Scientist: The target is the 60S ribosome subunit biogenesis protein NIP7 pre-PUA domain-containing protein, or one domain of it: MKRIKSRDVYAMLEYYGIKKRINAIFFVTEGGKVFMIPEYIDIPAKIYSVGLCIGKIEKEGFRFTIEGAQIFYNLATKQILELNDEQLYDWVRGINTKVNVKDGYYILKYKDDIVGGGKVKNGVLWNFVKKNRRIKKL

The starting design is a 69-residue minibinder: ESELMKKVFAYAKQLVGENAKKIKTEDDVYEVANELLEKVKEKYGKELTIIDMIRARLRLIEAGRAILM

The predicted pose of the binder on its target:
Amino acid sequence: MKRIKSRDVYAMLEYYGIKKRINAIFFVTEGGKVFMIPEYIDIPAKIYSVGLCIGKIEKEGFRFTIEGAQIFYNLATKQILELNDEQLYDWVRGINTKVNVKDGYYILKYKDDIVGGGKVKNGVLWNFVKKNRRIKKL
Amino acid sequence: ESELMKKVFAYAKQLVGENAKKIKTEDDVYEVANELLEKVKEKYGKELTIIDMIRARLRLIEAGRAILM
């Protein structure tokens, strides 16, 4: 894991219309996961494993985690996809669902809740919800 | 938001606060949220739809993440 410049992170976040910044420092893993730590913390070189994963750099763009989406939603002005009941139910169960928006990356919203970040390809919202994060039982 | 869901969300936040010491990692946030969702279900479950329960779980996770920060 190595430190990544804030400007490089916000260049990726421009895709979502994010222009304002948060007082934080960022790290990236070899696998492309981006971590955020508030700048108020004095950080030794090895504390990089403590931060909050906000998303992943993929070949076609930056995909938010639910945590990153929740933090940055209020700064975002585009790439917000509102889910209906059936799509939300599919999403939390780890099931790909049909959507009617163009290909790209989105912050996913249901009413007042930010439920994740996802990728739309060919009318399908691809699910990246980790198995251990899916609803086990209702 | 309905009055019921306002109560449910407030209860979820209260539960996370009462269990803050259990939350040290991101994995803890999900484990604790799943545990606490059972308490929400015990108190309100007969009045909640499946979607309502999903939203309660999201709020438990959100509150737990705030503890980590």
């Amino acid at each position: 894991m190595k430190r990544i410049k804030s400007r490089d992170v916000y260049a990726m976040l421009e895709y979502y219309g994010i222009k304002k910044r948060i007082n934080a420092i960022f790290f990236v893993t070899e696998g492309g996961k981006v971590f955020m730590i508030p700048e108020y913390i004095d950080i030794p070189a090895k504390i990089y494993s403590v931060g909050l994963c906000i998303g992943k750099i993929e070949k076609e763009g930056f995909r938010f985690t639910i945590e990153g989406a929740q933090i940055f939603y209020n700064l975002a002005t585009k790439q917000i996809l509102e889910l209906n009941d059936e799509q939300l139910y599919d999403w939390v169960r780890g099931i790909n669902t049909k959507v009617n928006v163009k290909d790209g990356y989105y912050i996913l919203k249901y009413k007042d809740d930010i439920v994740g970040g996802g990728k739309v390809k060919n009318g399908v919202l691809w699910n990246f919800v980790k198995k251990n994060r899916r609803i086990k039982k209702l | 938001e309905s009055e019921l869901m306002k109560k449910v969300f407030a209860y979820a936040k209260q539960l996370v606060g009462e269990n803050a010491k259990k939350i040290k990692t991101e994995d803890d946030v999900y484990e604790v949220a799943n545990e606490l969702l059972e308490k929400v279900k015990e108190k309100y479950g007969k009045e909640l739809t499946i979607i309502d329960m999903i939203r309660a779980r999201l709020r438990l996770i959100e509150a737990g993440r705030a503890i980590l920060m």

How does it sit?

Colleague: Every structure and outcome here is a computed prediction, not a measurement. On binder helix 3, Ile50, Ile51 and Ile54 cover a hydrophobic patch that includes target Leu88, Tyr89 and Val92, while Arg55 and Arg59 form salt bridges with target Asp113. On helix 2, Glu26 and Tyr30 face target Glu67 and Arg133.

Scientist: Would Arg57Trp be a step backward for this binder?

Colleague: No, a large predicted step forward. On helix 3, the arginine touches target Ile135 and hydrogen-bonds to the Arg133 backbone. Tryptophan gives up that bond but lies against Val92, Arg134 and Ile135, so its broad ring probably covers this surface better. Binder Asn34 and Leu37 also gain contacts, though some others go, including the hydrogen bond from binder Tyr30 to target Arg133. This variant becomes the baseline.

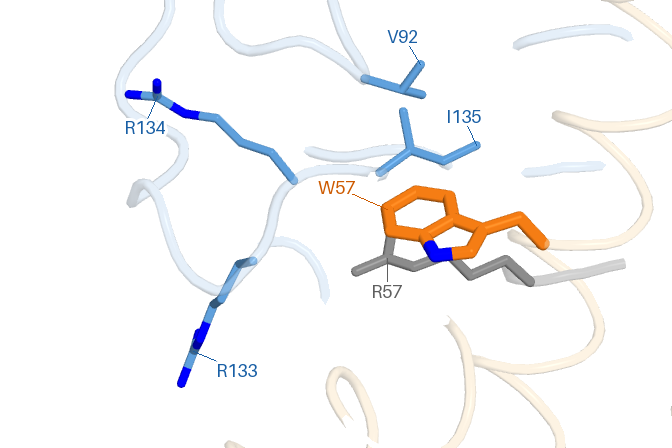
Arg57Trp near target Val92, Arg134 and Ile135, with the old side chain gray, the new one orange and target residues blue. Dashes in these pictures mark polar contacts in a single prediction; a bond that most other predictions lack is treated as absent in the text.

Scientist: Is the Arg59Gly variant likely to gain or lose affinity?

Colleague: It is predicted to lose affinity. The salt bridge from helix 3 to target Asp113 disappears, and glycine makes no lasting contact. That may explain the loss, along with glycine's tendency to destabilize helices. Arg59 stays.

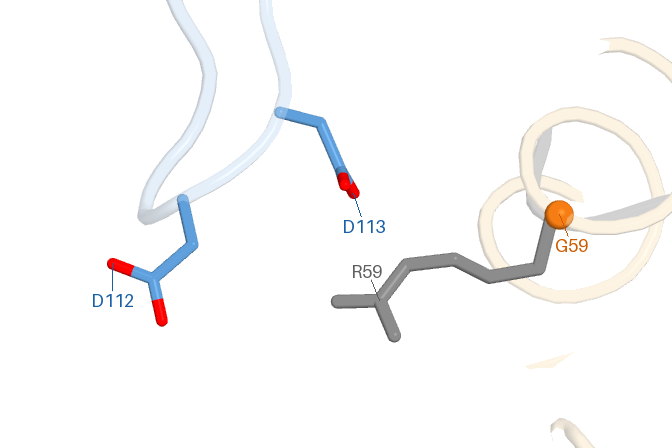
Arg59Gly beside target Asp112 and Asp113.

Scientist: Tyr30Phe: good idea or bad idea for binding?

Colleague: Good idea; predicted affinity rises sharply. Both the baseline's tyrosine and the phenylalanine rest against target Arg133, so the mutation may remove a hydroxyl that is costly to bury without a partner. Nearby, binder Glu26 trades its salt bridge with Arg133 and its repulsion from Glu67 for packing against target Leu52 and Glu67. Phe30 joins the baseline.

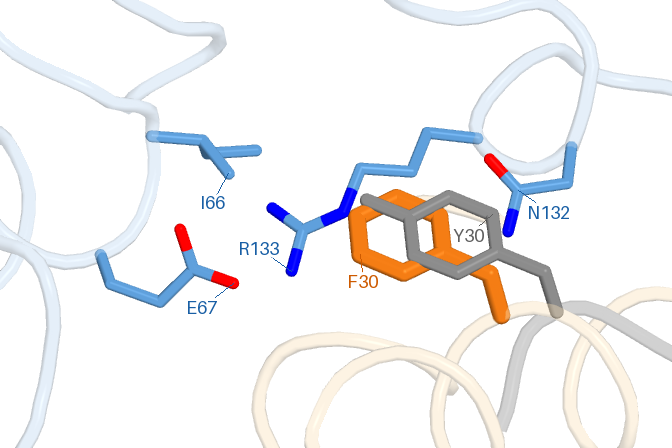
Tyr30Phe with target Ile66, Glu67, Asn132 and Arg133.

Scientist: With Glu38Lys, does the binder become less sticky toward the target?

Colleague: No, it is modelled as about equally sticky. This helix 2 glutamate only grazes target Lys137, and lysine finds no stable partner, so reversing the charge seems to matter little here. The baseline keeps Glu38.

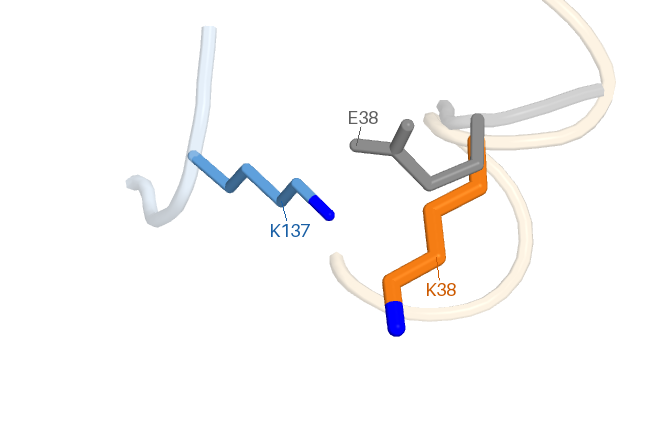
Glu38Lys near target Lys137.

Scientist: Would Trp57Phe be a step backward?

Colleague: Yes, predicted binding worsens. Phenylalanine keeps the contact with target Ile135 but loses Val92 and Arg134. An aromatic ring alone is apparently not enough to match tryptophan's reach, and Trp57 stays.

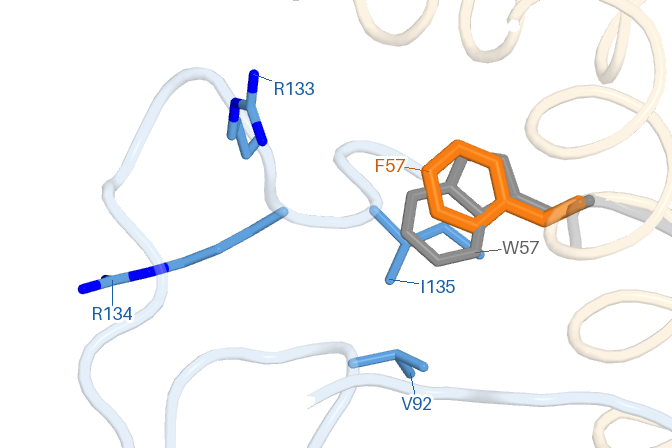
Trp57Phe among target Val92, Arg133, Arg134 and Ile135.

Scientist: Assess whether Glu26Gln is likely to gain or lose affinity.

Colleague: It is expected to gain. The glutamate lies against target Leu52 and Glu67. Glutamine keeps those contacts, adds Cys53, and hydrogen-bonds to both Glu67 and the Cys53 backbone. A neutral amide that can donate hydrogen bonds plausibly suits an acidic neighbor better than another acid does. Several helix 3 contacts shift too, with binder Arg65 reaching target Ile71. Gln26 is carried forward.

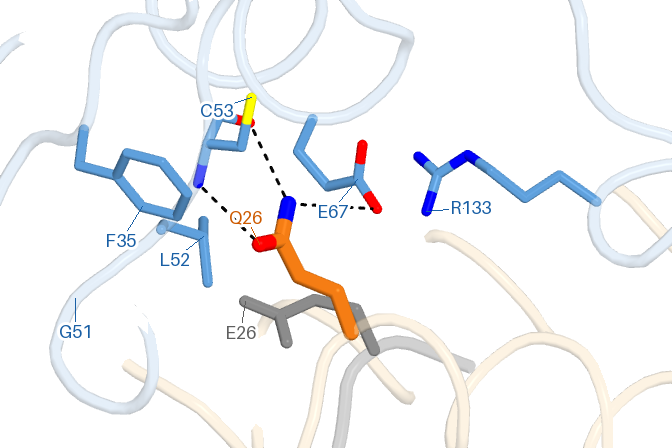
Glu26Gln with target Leu52, Cys53, Glu67 and Arg133.

Scientist: Is Phe30Glu a good or bad idea for binding?

Colleague: Bad idea; computed binding drops steeply. Glutamate still touches target Arg133 and even forms a salt bridge with it, but brings a negative charge close to target Glu67. That repulsion and the missing ring probably outweigh the new pairing.

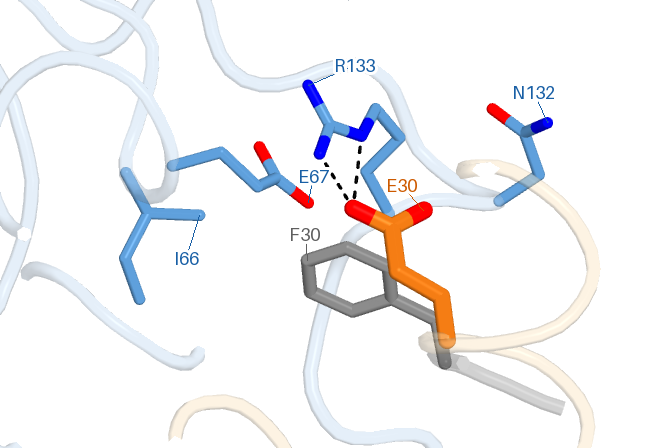
Phe30Glu near target Glu67 and Arg133.

Scientist: And with Phe30Asp, is the binder less sticky than the baseline?

Colleague: Yes, much less sticky in the prediction. The shorter acid likewise replaces the ring, pairs with target Arg133 and sits near Glu67. Changing the length brings no rescue, which suggests that acids are a poor fit here. Phe30 stays.

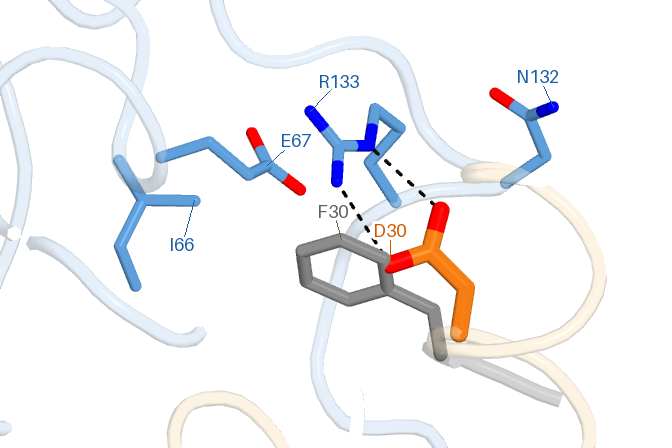
Phe30Asp near target Glu67 and Arg133.

Scientist: Would Gln26Val set the binder back?

Colleague: Yes, predicted binding worsens greatly. Valine only brushes target Leu52, Glu67 and Arg133, and the hydrogen bonds to Cys53 and Glu67 are gone. This short, nonpolar side chain seems to lack both the reach and the chemistry for the site. Gln26 remains.

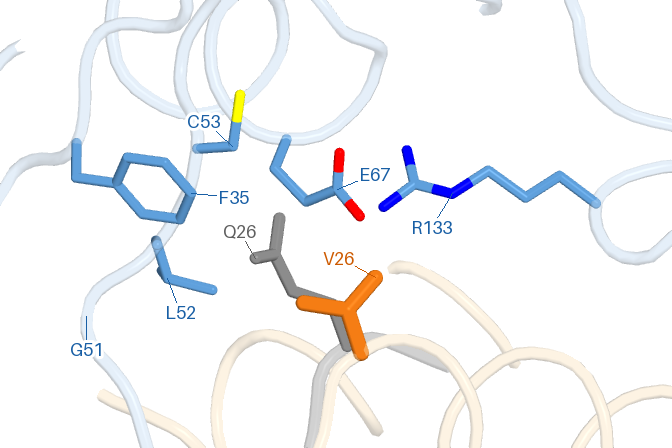
Gln26Val with target Leu52, Cys53, Glu67 and Arg133.

Scientist: Should I expect Glu62Ser to gain or lose affinity?

Colleague: Likely neither; modelled affinity holds. On helix 3, the glutamate leans against target Gln70, which serine hardly reaches. That contact appears to contribute little, and the baseline is unchanged.

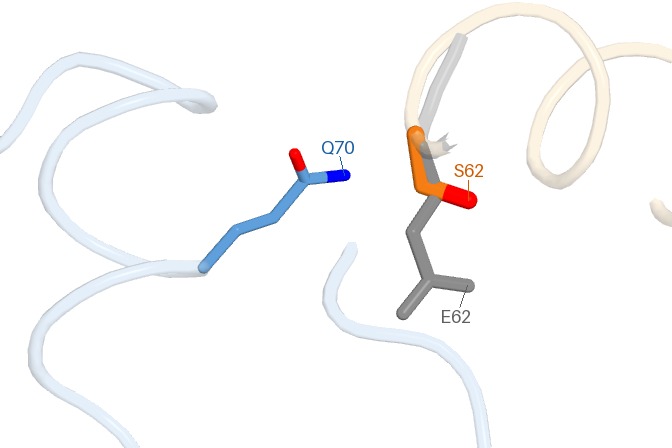
Glu62Ser beside target Gln70.

Scientist: What about Asn34His, good idea or bad?

Colleague: Neither, really; predicted binding holds steady. This helix 2 asparagine hydrogen-bonds to the target backbone at Arg134 and Lys136. Histidine loses those bonds but still lies against Lys136. New contacts, binder Ile54 with target Ile135 and binder Trp57 with target Arg133, may compensate. Asn34 stays.

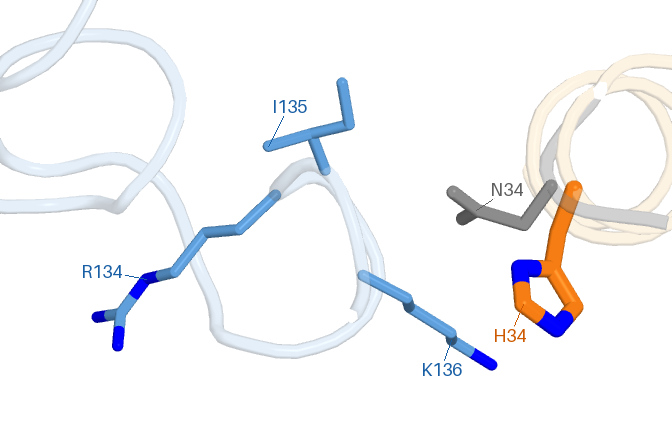
Asn34His alongside target Arg134, Ile135 and Lys136.

Scientist: Does Asn34Glu make the binder less sticky?

Colleague: No, it is predicted to be about as sticky. Again the backbone hydrogen bonds go and the contact with target Lys136 survives, while binder Lys41 settles against target Leu138. Both variants suggest that those bonds are dispensable, though neither displaces the baseline.

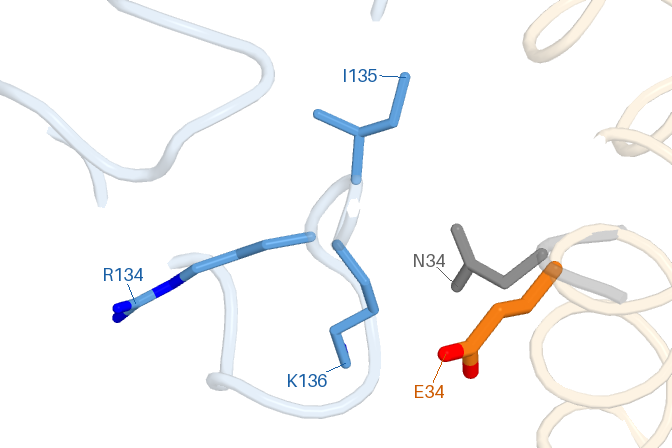
Asn34Glu alongside target Arg134, Ile135 and Lys136.

Scientist: Would Lys41Arg be a step backward?

Colleague: No, the prediction is more like standing still. On helix 2, the baseline's lysine skims target Lys137 and Leu138. Arginine hydrogen-bonds to the Lys137 backbone, but a bond so near the end of the chain may be too exposed to add much. Lys41 is kept.

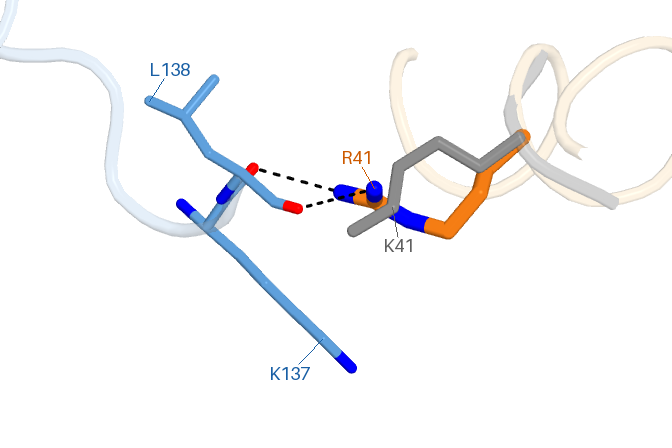
Lys41Arg near target Lys137 and Leu138.

Scientist: Is Glu38Gln likely to gain affinity or lose it?

Colleague: Neither; affinity is expected to hold. A glancing touch on target Lys137 becomes a hydrogen bond to its backbone, and binder Lys41 bonds to the backbone of target Leu138. Extra bonds to this tail again bring no clear benefit, so Glu38 stays.

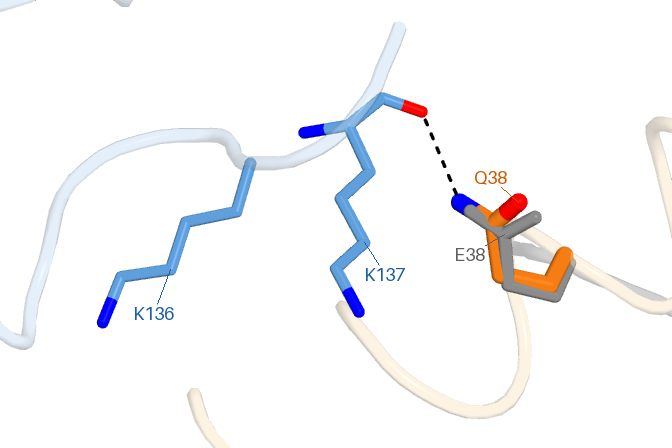
Glu38Gln near target Lys136 and Lys137.

Scientist: Ile54Glu: good or bad for binding?

Colleague: Neither; computed binding is about level. Isoleucine contacts target Leu88, Tyr89, Val92 and Leu138. Glutamate keeps Tyr89 and Val92, adds Ile135 and forms a salt bridge with target Arg93. That pairing may offset the cost of placing a charge beside a hydrophobic patch. The baseline retains Ile54.

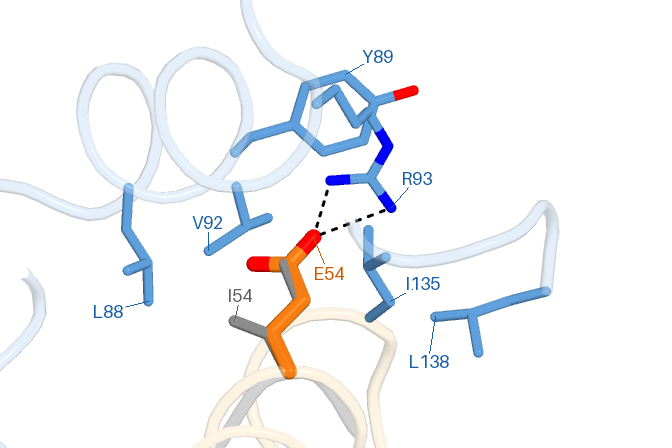
Ile54Glu among target Leu88, Tyr89, Val92, Arg93 and Ile135.

Scientist: With Ile54Phe, does the binder become less sticky?

Colleague: Yes, far less, according to the prediction. The ring keeps target Leu88 and Val92 but exchanges Tyr89 and Leu138 for Val115 and Ile135. Although binder Phe30 and Trp57 gain contacts, Trp57 loses target Val92, and binder Arg65 stops packing against target Gln70. The bulkier side chain may be disturbing its neighbors' fit. Ile54 stays.

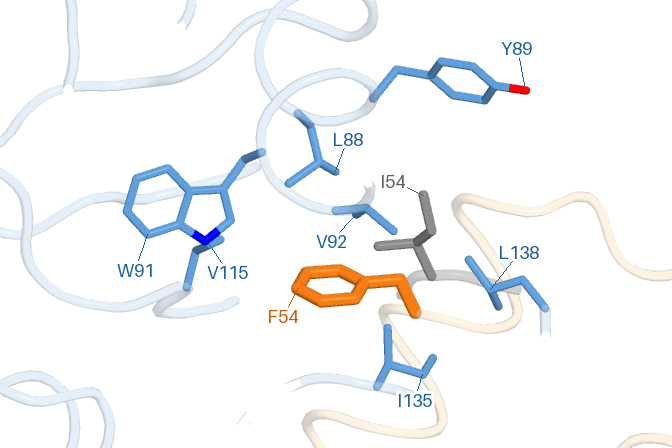
Ile54Phe among target Leu88, Tyr89, Val92, Val115 and Ile135.

Scientist: Would Glu62Asn be a step backward?

Colleague: No, predicted binding stays about where it is. Asparagine rests against target Gln70 as glutamate does. Together with the serine variant, this suggests that the position needs no charge. The baseline keeps Glu62.

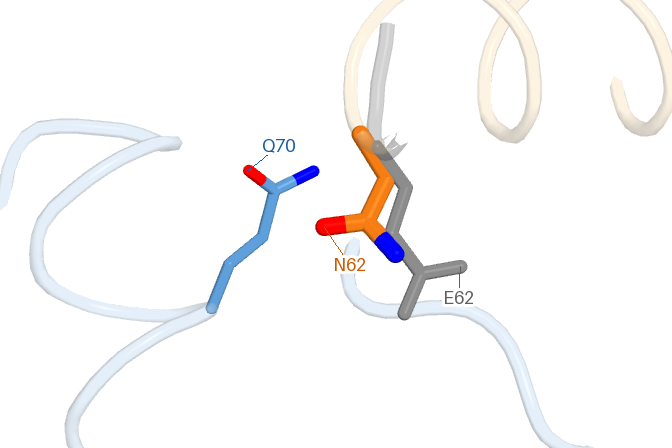
Glu62Asn beside target Gln70.

Scientist: Which design comes out best overall?

Colleague: The variant carrying Arg57Trp, Tyr30Phe and Glu26Gln, predicted to bind far better than the start, with a confidently modelled interface: ESELMKKVFAYAKQLVGENAKKIKTQDDVFEVANELLEKVKEKYGKELTIIDMIRAWLRLIEAGRAILM

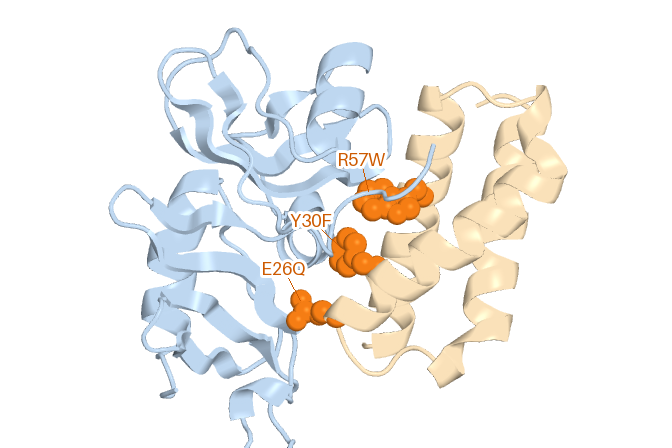
The whole final complex, with the target pale blue, the binder pale orange and the side chains that differ from the start as orange spheres.

Scientist: So what does this target want from a binder?

Colleague: On helix 3, the predictions favor tryptophan at 57, spanning target Val92, Arg134 and Ile135, and arginine at 59, paired with target Asp113. Position 54 accepts isoleucine against the hydrophobic patch, or glutamate reaching target Arg93. On helix 2, they favor phenylalanine at 30 against target Arg133, and glutamine's neutral amide at 26, hydrogen-bonding to target Cys53 and Glu67.

They disfavor acids at binder position 30, valine at 26, a bulky phenylalanine at 54, a smaller ring at 57 and glycine at 59. Positions 34, 38, 41 and 62 tolerate the mutations tried without clear gain. An extra hydrogen bond or salt bridge does not by itself raise predicted affinity; the side chain also seems to need a size and charge that suit its neighbors.